# Side-chain replacements in a minibinder against a bacterial DUF4258 domain-containing protein

Target, a bacterial DUF4258 domain-containing protein: MGRRRIARLVKAGEYQMTRHAYDQMIARDIFIRQVEDAVVNGRVAGRWAERDGEKLAIIGERFNGDFIKVVVKDSEIPKVITVCYPYEEID

Starting minibinder: MKSIKEIYEQFAADLNRAMGDPGFAYLDENKKAQELPTSGFSPEERAAYRRIEATLLDDLFALKRAKEAQ

The predicted pose of the binder on its target:
Amino acid sequence: MGRRRIARLVKAGEYQMTRHAYDQMIARDIFIRQVEDAVVNGRVAGRWAERDGEKLAIIGERFNGDFIKVVVKDSEIPKVITVCYPYEEID
Amino acid sequence: MKSIKEIYEQFAADLNRAMGDPGFAYLDENKKAQELPTSGFSPEERAAYRRIEATLLDDLFALKRAKEAQ
Repeated sequence: MGRRRIARLVKAGEYQMTRHAYDQMIARDIFIRQVEDAVVNGRVAGRWAERDGEKLAIIGERFNGDFIKVVVKDSEIPKVITVCYPYEEID
Repeated sequence: MKSIKEIYEQFAADLNRAMGDPGFAYLDENKKAQELPTSGFSPEERAAYRRIEATLLDDLFALKRAKEAQ
């Protein structure tokens, strides 16, 4: 339901990053454009509802065969809360 | 060279100045998430936010590179 809305808003720059997500990007040399591209063009690999909203795990390809996982909260302003590799556990 | 604390403090200070609100942003280094009231940003406010975010990211990557070079 909210996947297309999230993609539209992120493409328009209407989203927020948590400090945790910024730190994860830096640790892994993942750049903001790659995060945005993954959210806009990636594949939803998981989704779950919590008390304060739905979260989506989206996997996007940076380079041929190189993938990242982005967890985004489906709130009025989408919020990127996790940026990691697909094999990593969500913390 | 700025510490990670100083980099995030600069980010918050720059946002507060750009929004004309000294209490707009506060990124507690001990918390994983900070929700900013960015709903309803004008195009100008959104552009300022993204420029200030770019500085944050540049500073964070520069700090990482400096530590790797030691």

All structures and binding outcomes described here were predicted by computation, and none was measured in an experiment.

## Round 1: I4S

The replacement I4S, in the binder's first helix, was predicted to destabilize the complex. Ile4 had only grazed the target's Arg19 and Asp23, yet with serine there the binder could not be placed reliably on the target. Such faint contacts explained little, although a small polar residue may have given the helix less support. The starting design remained the current lead.

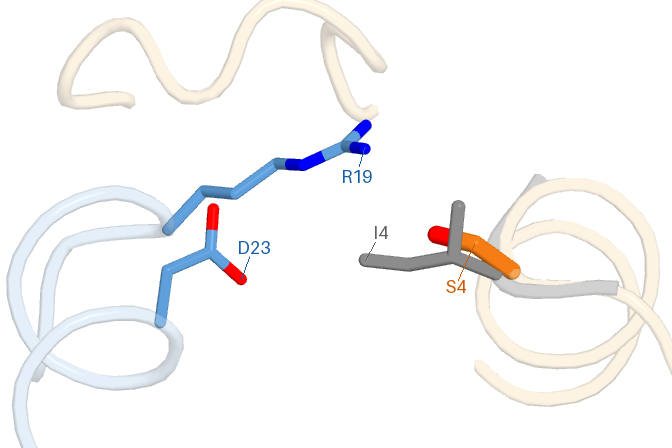
I4S laid onto the earlier design's pose, with the old side chain in gray, the new one in orange and target residues Arg19 and Asp23 in blue. Only one of the repeated predictions is pictured each time, with dashes for its possible hydrogen bonds; the text follows the consensus of the predictions, so the two can differ.

## Round 2: I4S and Y49F

Combining I4S with Y49F, in the second helix, was predicted to stabilize the complex. The binder's Tyr49 had lain at the fringe of target residues Tyr15, Gln16, Met17 and Tyr22, whereas Phe49 brushed only Tyr22. Ser4 kept a faint contact with the target's Arg19.

Since I4S alone had fared worse, the comparison pointed to Y49F as the helpful change. Phenylalanine keeps the ring but lacks the hydroxyl, which may have been costly to shield from water without a hydrogen-bond partner. Both replacements passed into the current lead.

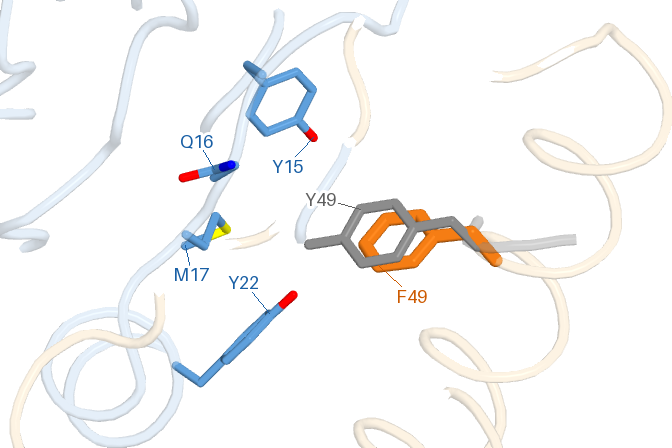
Y49F with target residues Tyr15, Gln16, Met17 and Tyr22.

## Round 3: P37L

P37L, in a binder loop, was predicted to destabilize the complex greatly and was not kept. Pro37 had made no lasting contact with the target, but the leucine variant had no dependable binding pose. Proline restricts the backbone, so it may have held the loop in a shape that let the neighboring Leu36 hydrogen-bond to the target's Gln16.

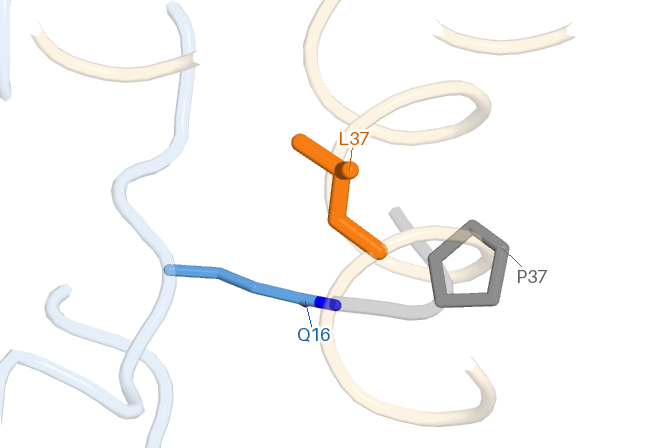
P37L laid onto the earlier design's pose, with the target's Gln16.

## Round 4: A33L

A large stabilization of the complex was predicted for A33L, in the binder's second strand. Ala33 had rested against the target's Thr18, while Leu33 only skimmed Met17 and Arg19. The gains appeared elsewhere: the binder's Ser4 and the backbone of its Lys31 formed hydrogen bonds to the target's Arg19, and its Lys64 settled against the target's Ala27.

The larger side chain may therefore have helped by adjusting how the whole binder sat. A33L joined the current lead.

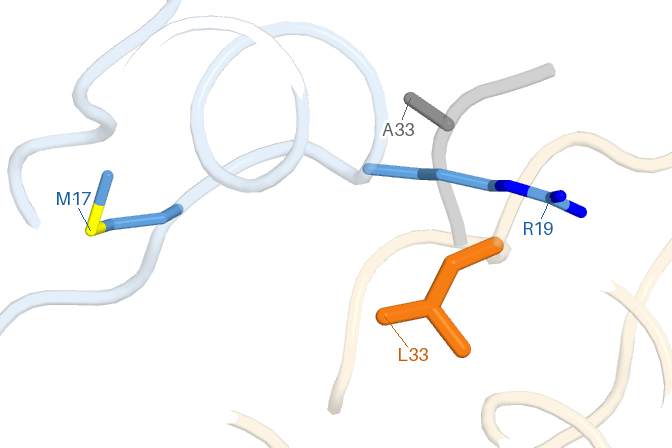
A33L with target residues Met17 and Arg19, the old binder laid onto the new pose.

## Round 5: E35L

E35L, further along the same strand, was predicted to stabilize the complex. Glu35 had formed a salt bridge with the target's Lys79 in the starting design, but in the current lead it hardly reached Lys79 or Gln16. Leu35 packed against the target's Gln16, and the binder's Thr38 now did so too.

Glutamine has a polar tip, but its methylene groups offer a surface for nonpolar packing. Exchanging a poorly engaged charge for such packing plausibly explained the gain, and E35L was carried forward.

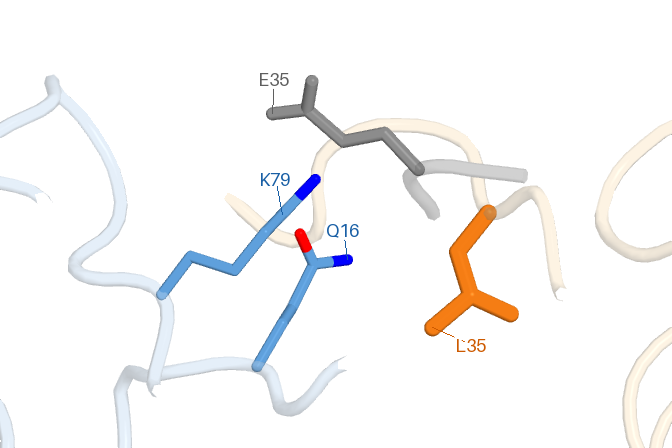
E35L with target residues Gln16 and Lys79.

## Round 6: E9A

With E9A, in the first helix, the complex was predicted to be far less stable. Neither Glu9 nor Ala9 touched the target consistently, but the binder's Arg46 lost its packing against target residues Gly13 and Glu14. The effect seemed indirect, and the contacts did not reveal how it arose. The current lead kept Glu9.

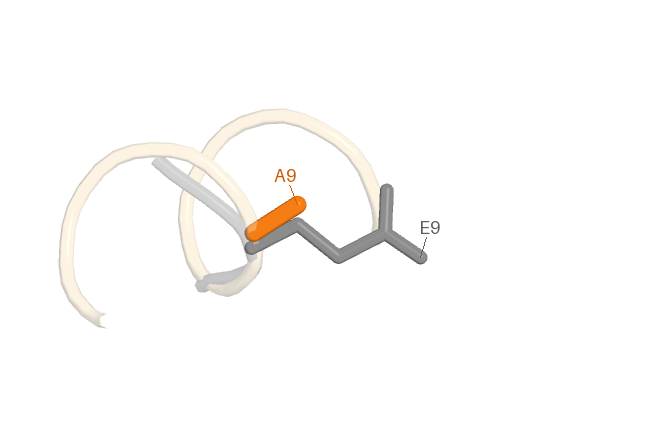
E9A, the old binder laid onto the new pose, with no target residue near enough to be drawn.

## Round 7: S39M and L60V

Together, S39M in a loop and L60V in the second helix were predicted to destabilize the complex severely. Ser39 had lain against the target's Ile77, and Leu60 against its Ile26. No trustworthy pose emerged for the variant.

Methionine may have been too large for the space beside Ile77. Valine, shorter than leucine and less suited to a helix, may have covered Ile26 poorly. The blame could not be assigned to either replacement, and both were dropped.

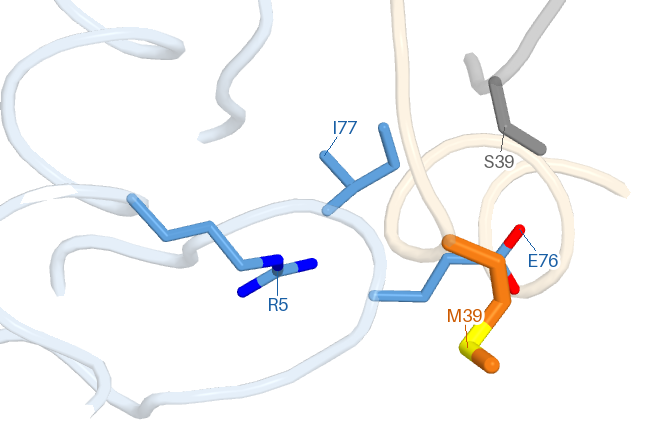
S39M laid onto the earlier design's pose, with target residues Arg5, Glu76 and Ile77.

## Round 8: Y8W

Y8W, in the first helix, left the predicted stability of the complex about the same. Tyr8 had packed against the target's Arg19, Tyr22 and Asp23, with hydrogen bonds to Asp23 and the backbone of Arg19. Trp8 retained only the packing with Arg19 and Tyr22, and the binder's Ser4 also lost its hydrogen bond to Arg19.

This suggested that an aromatic face mattered more here than the hydrogen bonds, although the larger ring might have offset their loss. The current lead stayed as it was.

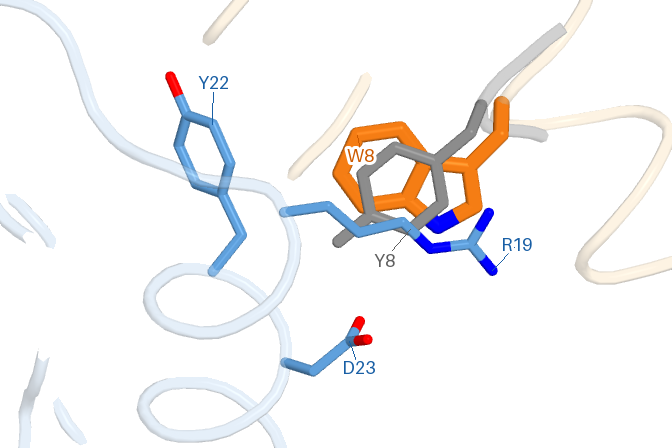
Y8W with target residues Arg19, Tyr22 and Asp23.

## Round 9: L36N

The loop replacement L36N was predicted to destabilize the complex sharply and was set aside. Leu36 had made a backbone hydrogen bond to the target's Gln16, while the position of the asparagine variant on the target was uncertain. Asparagine offers the same backbone groups, so that bond alone did not explain the result. Leucine's nonpolar side chain may have anchored the loop and so positioned its backbone.

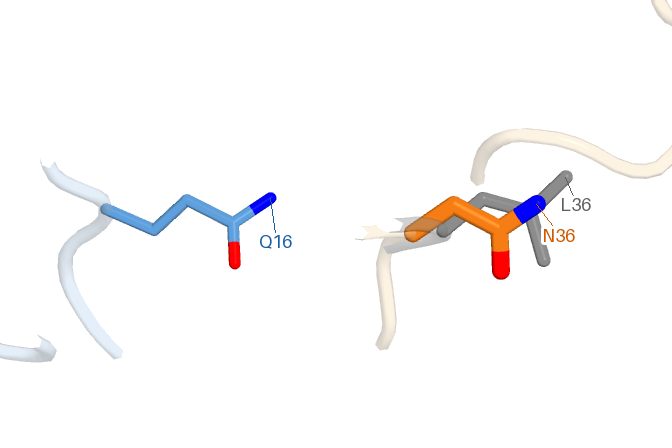
L36N laid onto the earlier design's pose, with the target's Gln16.

## Round 10: F11H and K31E

Pairing F11H in the first helix with K31E in the second strand was predicted neither to stabilize nor to destabilize the complex appreciably. Phe11 had just reached the target's Tyr22, and His11 made no persistent contact. Glu31 preserved the backbone hydrogen bond that Lys31 had made to the target's Arg19, which probably explained why a reversed charge was tolerated.

Elsewhere, the binder's Arg46 and Lys64 lost their packing with the target's Gly13 and Ala27, respectively, at no evident net cost. Neither replacement was adopted.

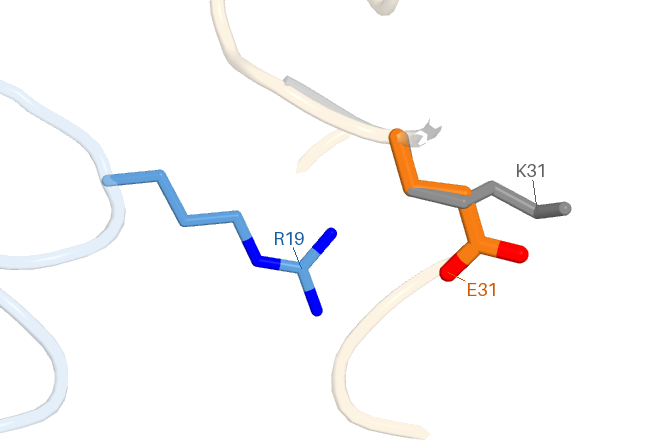
K31E with the target's Arg19.

## Round 11: Y8F and F61L

Y8F in the first helix and F61L in the second together made little difference to the predicted stability. Phe8 lacked tyrosine's hydrogen bonds but, like tryptophan, still lay against the target's Arg19 and Tyr22. Phe61 had covered the target's Ile26 and Phe31, whereas Leu61 made only glancing contact with Ile26 and Asp29.

The result again fitted a role for the ring at binder position 8 and hinted at some freedom at position 61, though opposing effects could have cancelled. The current lead was unchanged.

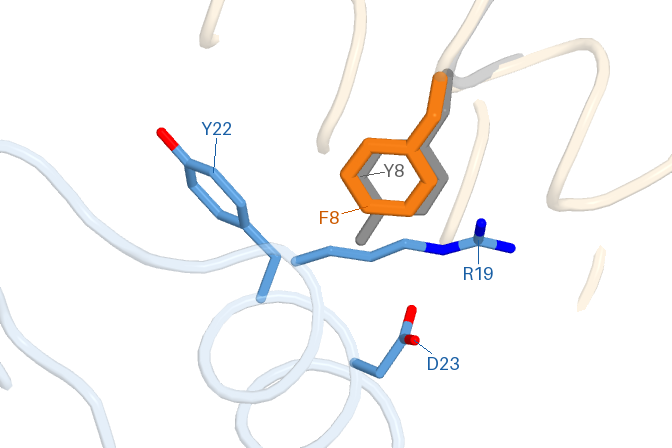
Y8F with target residues Arg19, Tyr22 and Asp23.

## Round 12: L33V

For L33V, in the second strand, the prediction was a strongly destabilized complex. Leu33 had touched the target's Met17, Arg19 and Tyr22 only lightly, yet valine left the binder without a well-defined pose.

Valine generally suits strands, so strand preference was an unlikely cause. Both alanine and valine fared far worse than leucine here, suggesting that leucine's reach helped seat the binder. Leu33 was retained.

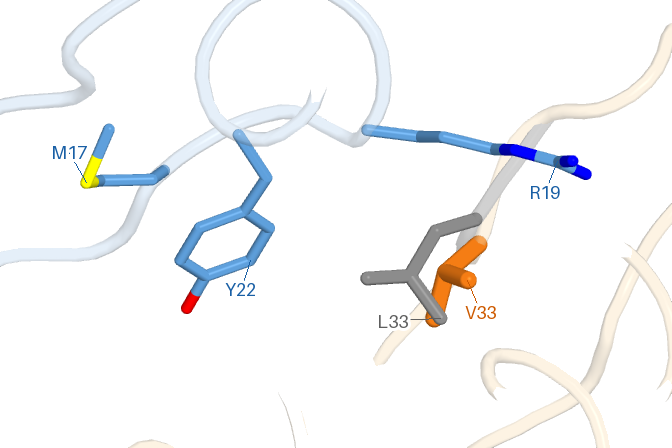
L33V laid onto the earlier design's pose, with target residues Met17, Arg19 and Tyr22.

## Round 13: R46L and L60D

R46L and L60D, both in the second helix, were predicted to destabilize the complex heavily. Arg46 had packed against the target's Gly13 and Glu14 and formed a salt bridge with Glu14, while Leu60 had met the target's Ile26. The variant could not be positioned with confidence.

Leucine cannot form that salt bridge, and aspartate would bring a charge to a nonpolar contact. Either change or both could have been responsible, and neither was kept.

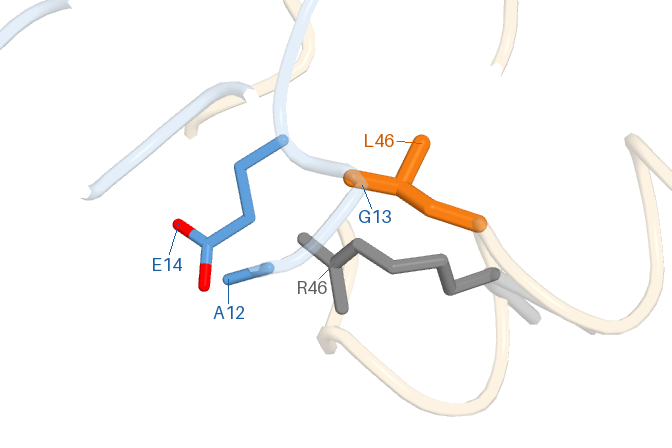
R46L laid onto the earlier design's pose, with target residues Ala12, Gly13 and Glu14.

## Round 14: L27G

In the first strand, L27G brought a large predicted destabilization of the complex. Leu27 and Gly27 both had only marginal contact with the target's Arg19. However, the binder's Lys31 lost its backbone hydrogen bond to Arg19, and its Leu35 and Thr38 no longer packed against the target's Gln16.

Glycine is flexible and a poor strand former, so it may have loosened the segment presenting those residues. The current lead kept Leu27.

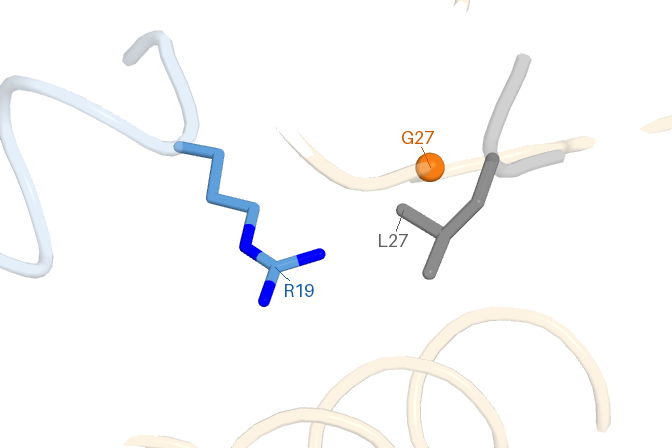
L27G with the target's Arg19.

## Round 15: R65K

R65K, in the second helix, was predicted to destabilize the complex greatly. Arg65 had formed a salt bridge with the target's Asp29, and the lysine variant yielded no convincing pose. Lysine preserves the charge, but arginine reaches further and can offer a carboxylate paired hydrogen bonds. That geometry may have mattered here, and Arg65 stayed.

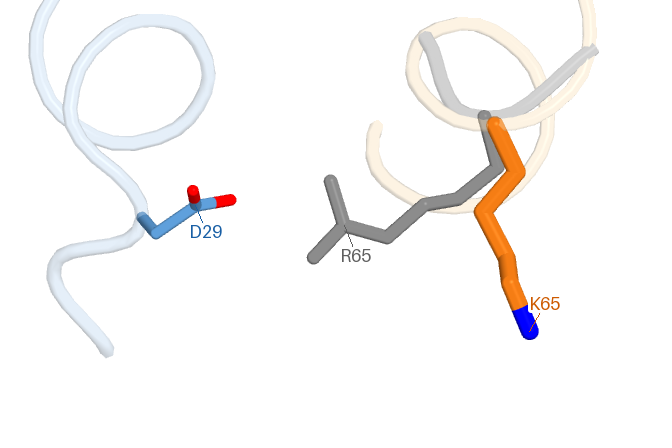
R65K laid onto the earlier design's pose, with the target's Asp29.

## Round 16: L27V

With L27V, in the first strand, the complex was predicted to be about as stable as before. Val27 grazed the target's Arg19 as leucine had, although the binder's Leu35 and Lys64 lost their packing with the target's Gln16 and Ala27, respectively.

Unlike glycine, valine preserved the backbone hydrogen bond from the binder's Lys31 to Arg19. A nonpolar side chain that supports the strand thus seemed sufficient. The replacement was not carried forward.

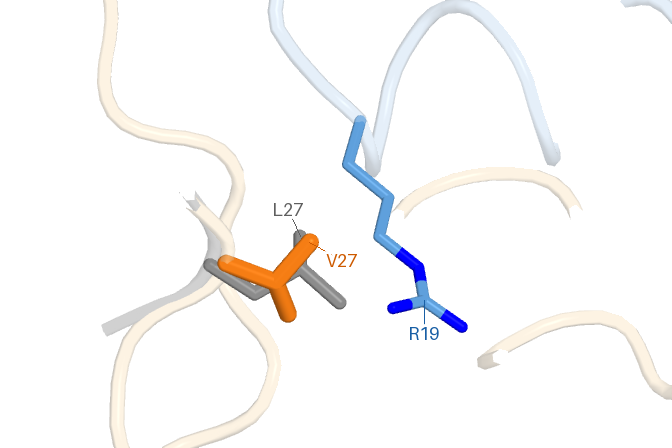
L27V with the target's Arg19.

## The best design

The best design overall came from round 5 and carried I4S, A33L, E35L and Y49F. It was predicted to form a far more stable complex than the starting design, and its interface was modelled with confidence.

Final sequence: MKSSKEIYEQFAADLNRAMGDPGFAYLDENKKLQLLPTSGFSPEERAAFRRIEATLLDDLFALKRAKEAQ

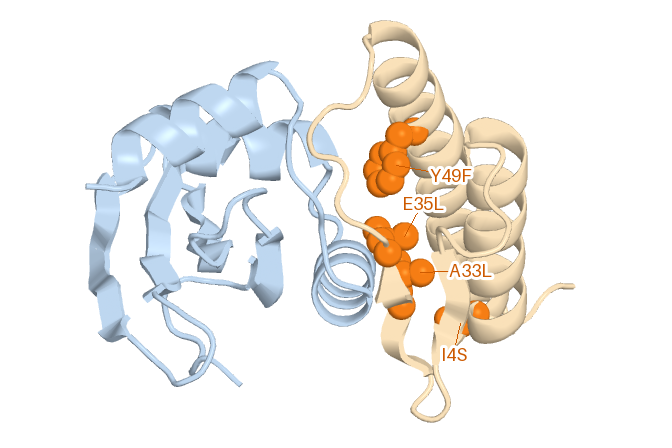
The whole final complex, with the target in pale blue, the binder in pale orange and the side chains that differ from the start as orange spheres.

## What this target wants from a binder

The predictions favored a second helix that combined nonpolar packing with polar contacts around it. Binder residues Leu56, Leu57, Leu60 and Phe61 covered the target's Tyr22, Met25, Ile26, Phe31 and Ile32. The binder's Arg46 paired with the target's Glu14, and its Lys64 and Arg65 with Asp29, with arginine strongly preferred to lysine at position 65. Binder Arg50 hydrogen-bonded to the target's backbone at Gly13 and Tyr15, and binder Glu53 to Tyr22, though neither position was varied.

Elsewhere on the binder, the predictions favored leucine at positions 33, 35 and 36 and phenylalanine over tyrosine at 49. Every aromatic ring tried at position 8 lay against the target's Arg19 and Tyr22, and either leucine or valine served at 27. Backbone hydrogen bonds from binder positions 31 and 36 engaged the target's Arg19 and Gln16.

The predictions argued against glycine at binder position 27, a shorter side chain at 33, asparagine at 36, and serine at 4 as a lone change to the start. Replacing Leu60 looked risky, although it was only tried alongside other changes. They also favored keeping the binder's Glu9 and Pro37, which appeared to support the complex without steadily touching the target.